Editing a minibinder against a YdhR family protein

The target is a YdhR family protein from Mycobacteriales, possibly a single domain of it: MHAQLITYKPAGIDNDRYAAEFIEPFTEYFAGLDTLVTKVWFGSPDTPVHGGFYVWQNKEAMDAFMSSDAAKDIMSREYITELTSQDWPVNVPSSIRSRGLSEANAV

The starting binder is: SNVSKKDRRYIKTMIKFYLMHFDDGEITKQETLDNVRDVLAGLGVPGEAPVFLAEVEKGIKALQ

All structures and changes in binding described here are computed predictions, not measurements.

Mutant 1. The Glu26Arg variant is predicted to bind no differently from the current lead, which is the starting design. Glu26, in a binder loop, sits near the like-charged Asp87 on a target strand. Arginine replaces that pairing with a salt bridge and a hydrogen bond to Asp87's backbone. The improved contacts do not explain the flat result, and Glu26 stays.

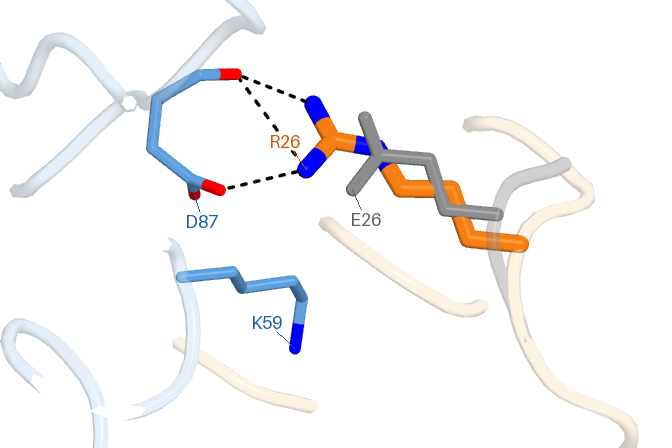
Glu26Arg beside target Lys59 and Asp87, with the old side chain in gray, the new one in orange and target residues in blue. Here and below, any dashes link polar atoms that lie close in one sampled model; the text follows the consensus of the predictions, so the two can differ.

Mutant 2. With Arg9Ser, Tyr10Phe, Phe17Lys and Glu26Ala together, modelled binding is far weaker than the current lead's. In the lead's first helix, Arg9 hydrogen-bonds to the target backbone at Ser76, Arg77 and Ile80, Tyr10 does so at Met66, and Phe17 rests against Met66 and Ser85. The mutant has no reliable placement. Shortening Arg9, removing the tyrosine hydroxyl and putting a charge beside methionine could each contribute.

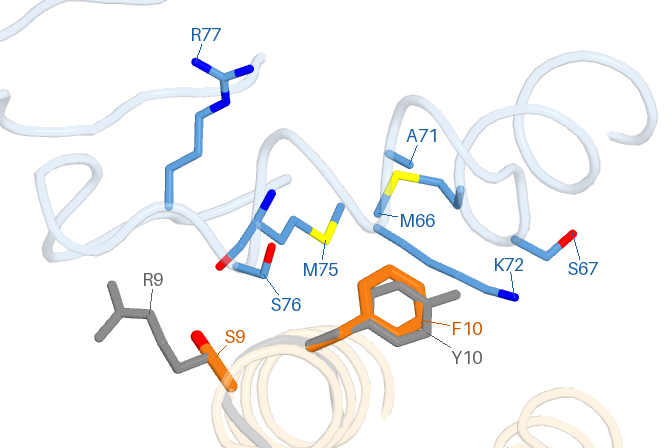
Tyr10Phe and Arg9Ser laid onto the earlier design's pose, near target Met66, Lys72, Met75, Ser76 and Arg77.

Mutant 3. Against the target, the Gly42Asp form is predicted to perform better than the current lead. Glycine, in the binder's second helix, only grazes Lys72 on a target helix. Aspartate supplies a negative side chain that forms a salt bridge with this lysine, the likely source of the gain. This mutant becomes the current lead.

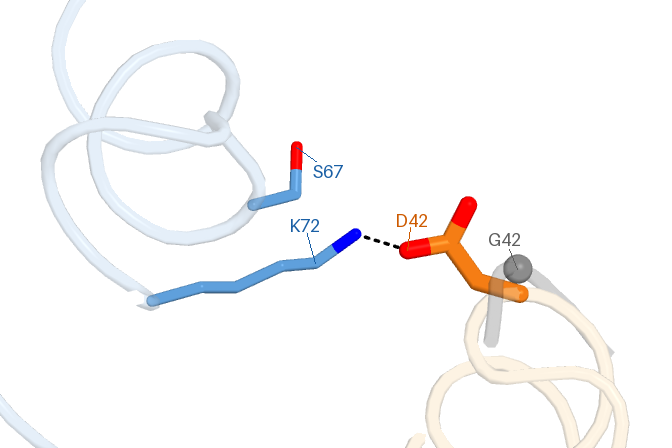
Gly42Asp with target Ser67 and Lys72.

Mutant 4. Combining Lys6Met, Tyr10Trp, Lys16Leu and Glu26Met greatly destabilizes the modelled complex. In the lead, Lys6 lies against target Ser76, Tyr10 nestles against Lys72 and Met75, and Lys16 hydrogen-bonds to the backbone of Leu83. Leucine's side chain cannot make that bond, and tryptophan may fit poorly in the tyrosine's place. With no trustworthy pose, these remain guesses, and the edits are dropped.

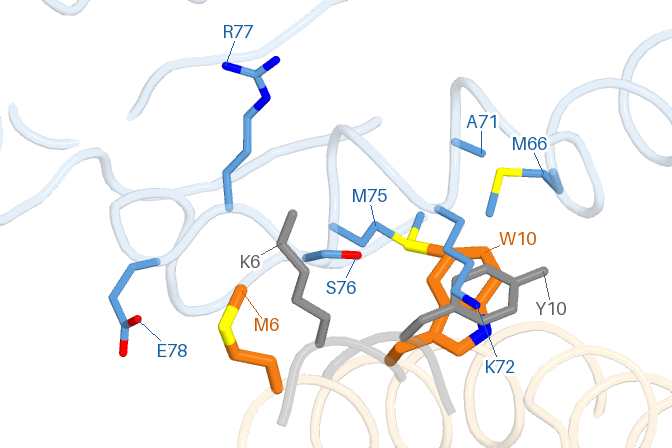
Tyr10Trp and Lys6Met near target Met66, Lys72, Met75, Ser76 and Glu78.

Mutant 5. The Thr13Phe variant is expected to bind about as well as the current lead. Threonine, in the first helix, touches target Met75. The larger ring also reaches Met66, Leu83, Thr84 and Ser85, a partly hydrophobic patch that seems suited to it. The broader contact brings no clear benefit here, so the lead keeps threonine.

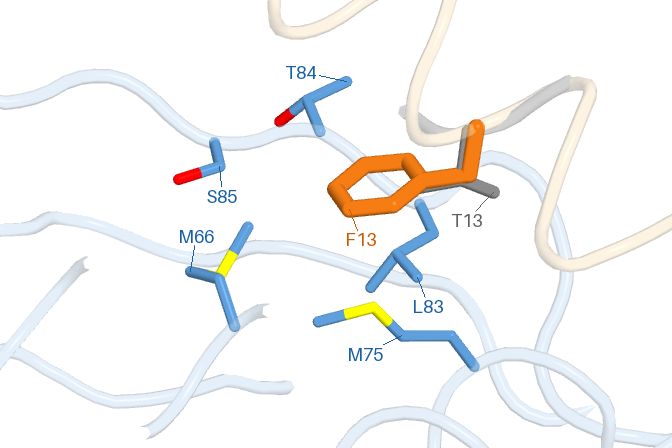
Thr13Phe among target Met66, Met75, Leu83, Thr84 and Ser85.

Mutant 6. The Asp34Asn variant's predicted grip is no tighter or looser than before. Neither residue at this second-helix position makes lasting contact with the target, which probably explains why removing the charge matters so little. Asp34 stays.

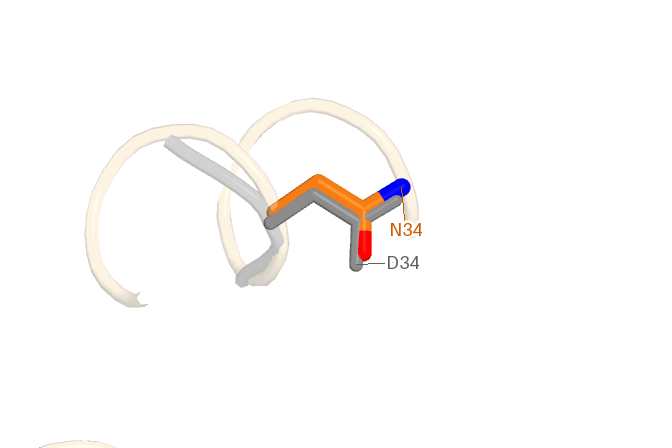
Asp34Asn, with no target residue close enough to draw.

Mutant 7. The variant carrying Tyr10Ile, Lys16Arg, His21Arg and Asp42Ser is predicted to be a far weaker binder than the current lead. Ile10 still touches target Lys72 and Met75 but loses the hydrogen bond to Met66. Ser42 reduces the Lys72 salt bridge to a hydrogen bond, while Arg16 preserves the bond to Leu83. Arg21 replaces histidine's hydrogen bond to Asp87 with salt bridges to Asp63 and Asp87, but approaches the positive Lys59, which now pairs with binder Glu26. The losses apparently outweigh the new pairings.

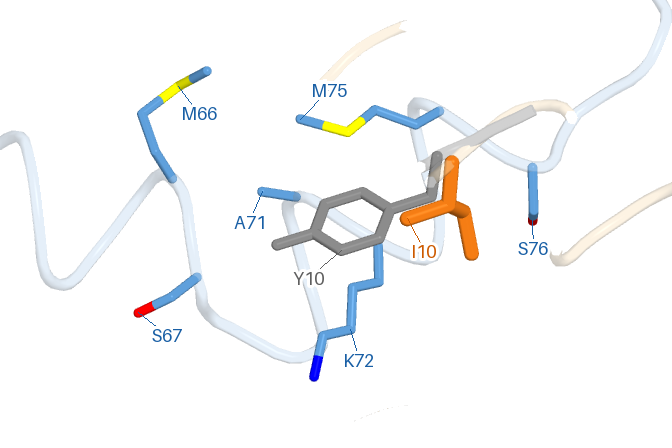
Tyr10Ile near target Met66, Lys72, Met75 and Ser76.

Mutant 8. Set against the current lead, Lys16Trp binds more weakly in the prediction. Tryptophan leans on target Thr84 but gives up lysine's hydrogen bond to the Leu83 backbone. Binder Met20, a helical turn away, also loses contact with Gln86. This suggests that a slender, flexible side chain suits the position better than a bulky ring, and Lys16 stays.

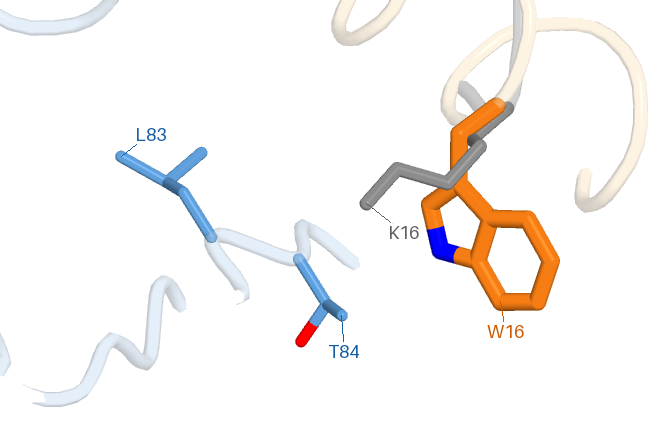
Lys16Trp beside target Leu83 and Thr84.

Mutant 9. The form with Lys12Asn, Thr13Phe, His21Lys and Gln30Glu is predicted to outperform the current lead. Phe13 again spreads across target Met66, Met75 and Leu83 through Ser85, while binder Met14 loses its packing against Met66. Lys21, in the first helix, turns a hydrogen bond with Asp87 into a salt bridge. Positions 12 and 30 have no steady target contact before or after. Since Thr13Phe alone was neutral, the salt bridge is a plausible contributor, but nothing isolates it. All four edits pass into the new lead.

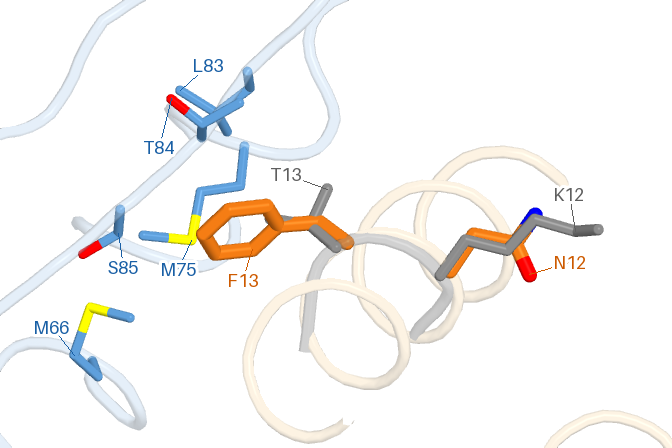
Thr13Phe and Lys12Asn, with target Met66, Met75, Leu83, Thr84 and Ser85.

Mutant 10. Together, Lys16Ile, Glu26Pro, Asp42Val and Leu43Arg strongly destabilize the predicted complex. Val42 cannot form the salt bridge to target Lys72. Next door, Leu43 had packed against that lysine; arginine keeps the contact and pairs with Asp69, but brings a like charge close to Lys72. Ile16 and Pro26 make no steady contact, and binder Arg9, Phe13 and Met20 lose some packing. Poorer charge matching around Lys72 may be part of the cost.

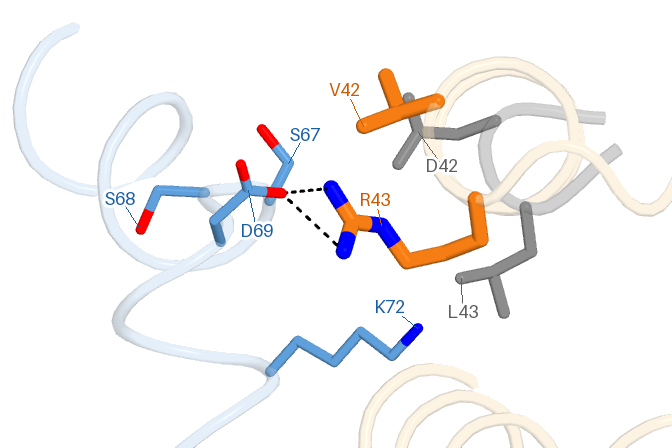
Leu43Arg and Asp42Val near target Ser67, Ser68, Asp69 and Lys72.

Mutant 11. The variant with Arg9Ser, Tyr10Trp, Phe13Val and Met14Ile is expected to bind far less tightly than the current lead. These edits rework the first helix where Arg9 meets target Ser76 and Glu78, Tyr10 and Phe13 meet Met66 and Met75, and Met14 brushes Met66. No dependable pose emerges, so the contacts cannot show which edit does the damage.

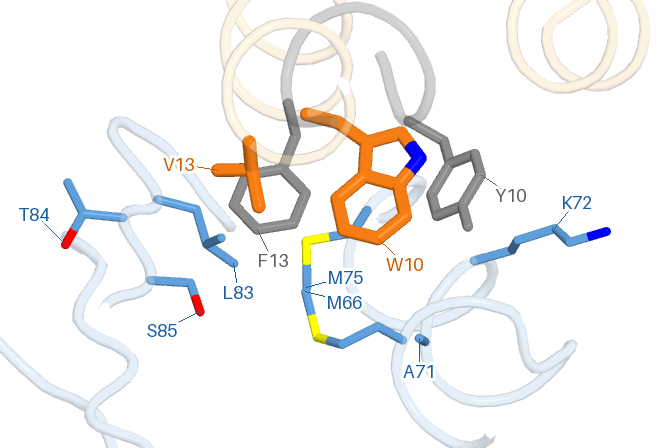
Phe13Val and Tyr10Trp near target Met66, Lys72, Met75 and Leu83.

Mutant 12. The Phe13Leu variant's modelled grip is about the same as before. Leucine keeps target Met75 and Leu83 but no longer reaches Met66, Thr84 or Ser85. Binder Met14 now packs against Met66 and Met75, perhaps compensating, while Lys21 comes near the like-charged Lys59. An aromatic ring appears optional here, though the lead retains Phe13.

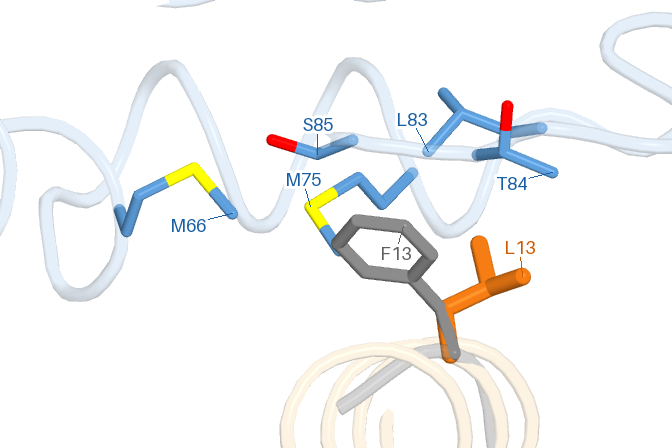
Phe13Leu among target Met66, Met75, Leu83, Thr84 and Ser85.

Mutant 13. With Lys6Gln, Phe17Val, Glu26Met and Asp42Arg, the variant is predicted to be a much weaker binder than the current lead. Gln6 keeps target Ser76, and Met26 only skims Asp87. The smaller Val17 loses Met66, and Phe13 slips off Met66 and Ser85. Arg42 reverses the charge and lies against Ser67 instead of pairing with Lys72. Binder Asp7 takes up a Lys72 salt bridge and Met14 gains Met66, but these apparently cannot make up the difference.

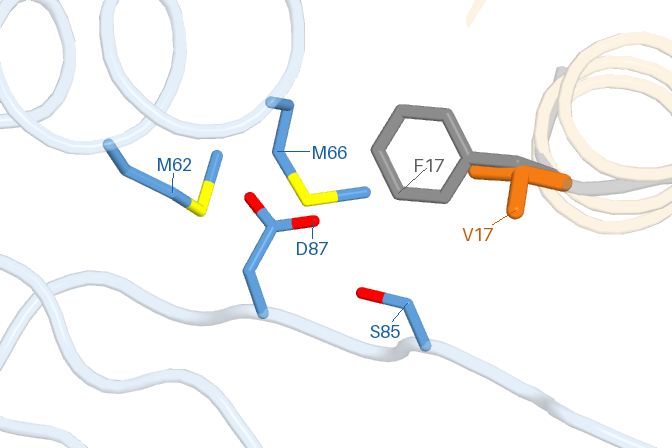
Phe17Val near target Met62, Met66, Ser85 and Asp87.

Mutant 14. Lys6Thr, Phe17Leu, Met20Ser and Leu43Gln together give far weaker computed binding than the current lead. Thr6 keeps target Ser76, and Gln43 adds a hydrogen bond to Lys72. However, Leu17 fails to reach Met66, the short Ser20 leaves Gln86, and Phe13 loses Ser85. Arg9 trades its packing for a bond to Met75's backbone. Thinner packing along the first helix is a likely cause.

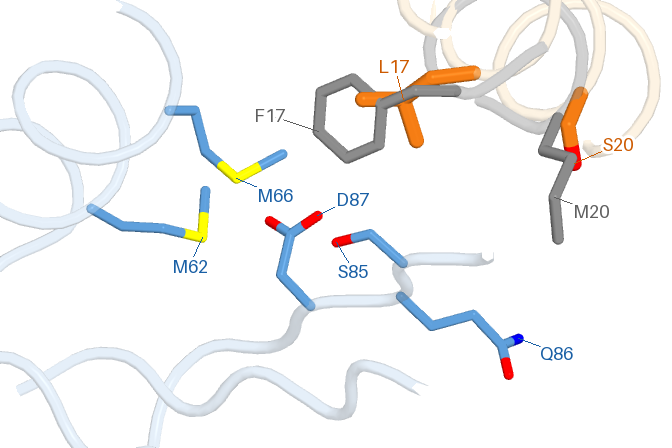
Phe17Leu and Met20Ser near target Met66, Ser85, Gln86 and Asp87.

Mutant 15. The form with Phe13His, Phe17Asn, Met20Ser and Asp42Gln performs far worse than the current lead in the prediction. His13 hydrogen-bonds to target Met75's backbone but covers less surface. Asn17 hardly reaches Ser85, Ser20 again leaves Gln86, and neutral Gln42 loses the Lys72 salt bridge. Polar replacements seem to serve this hydrophobic face poorly, although the lost charge pair may share the blame.

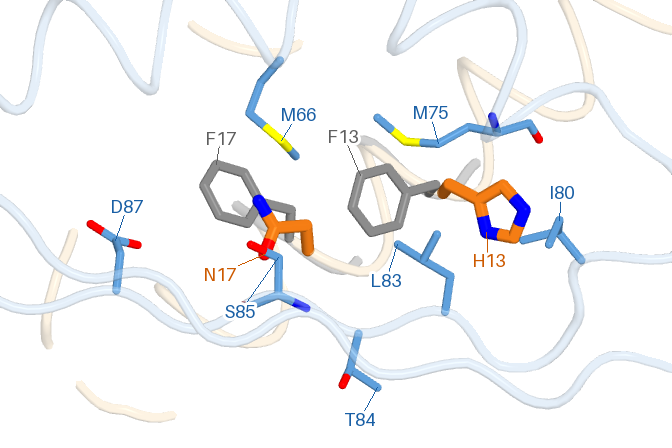
Phe13His and Phe17Asn near target Met66, Met75, Leu83 and Ser85.

Mutant 16. The combination of Tyr10Leu, Phe13Arg, Glu26Gln and Asp42Glu greatly destabilizes the modelled complex. The binder shifts position. Leu10 loses target Met66 and Met75, while Arg13 gives up most of the ring's packing for backbone hydrogen bonds at Met75, Arg77 and Ile80. Binder Met20 and Leu43 lose their contacts. Gln26 hydrogen-bonds to Asp87 and Glu42 keeps the Lys72 salt bridge, so suspicion falls mainly on positions 10 and 13.

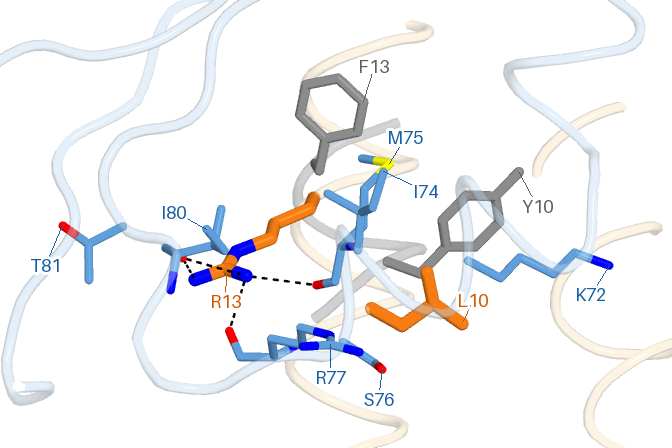
Phe13Arg and Tyr10Leu near target Lys72, Met75, Ser76, Arg77 and Ile80.

The best design is mutant 9, carrying Lys12Asn, Thr13Phe, His21Lys, Gln30Glu and Gly42Asp. It is predicted to bind far better than the start, with a confidently modelled interface.

Its sequence is: SNVSKKDRRYINFMIKFYLMKFDDGEITKEETLDNVRDVLADLGVPGEAPVFLAEVEKGIKALQ

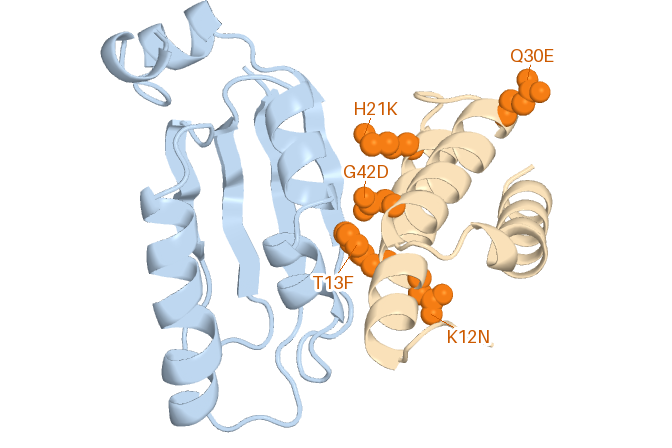
The final complex, with the target in pale blue, the binder in pale orange and side chains that differ from the start as orange spheres.

The predictions favor a binder helix that covers target Met66, Met75 and the neighboring strand, supported by complementary charges. The clearest single gain is aspartate at binder position 42, facing Lys72, with Leu43 packed alongside. Lysine at 21 pairs with Asp87, though its benefit is seen only alongside other edits.

On the first helix, the predictions favor keeping Tyr10 for its hydrogen bond and packing, Phe17 for its reach to Met66, and Met20 against Gln86, with Lys6 and Arg9 lying over Ser76. Every mutant altering these fares far worse, but always with several edits, so their individual importance is inferred. Position 13 accepts phenylalanine or leucine, and threonine matches phenylalanine in an earlier lead.

The predictions disfavor tryptophan at 16, and combinations that shrink the hydrophobic face, put charges into it or remove the acid beside Lys72. Extra contacts alone, as with Glu26Arg or Thr13Phe, do not ensure stronger predicted binding.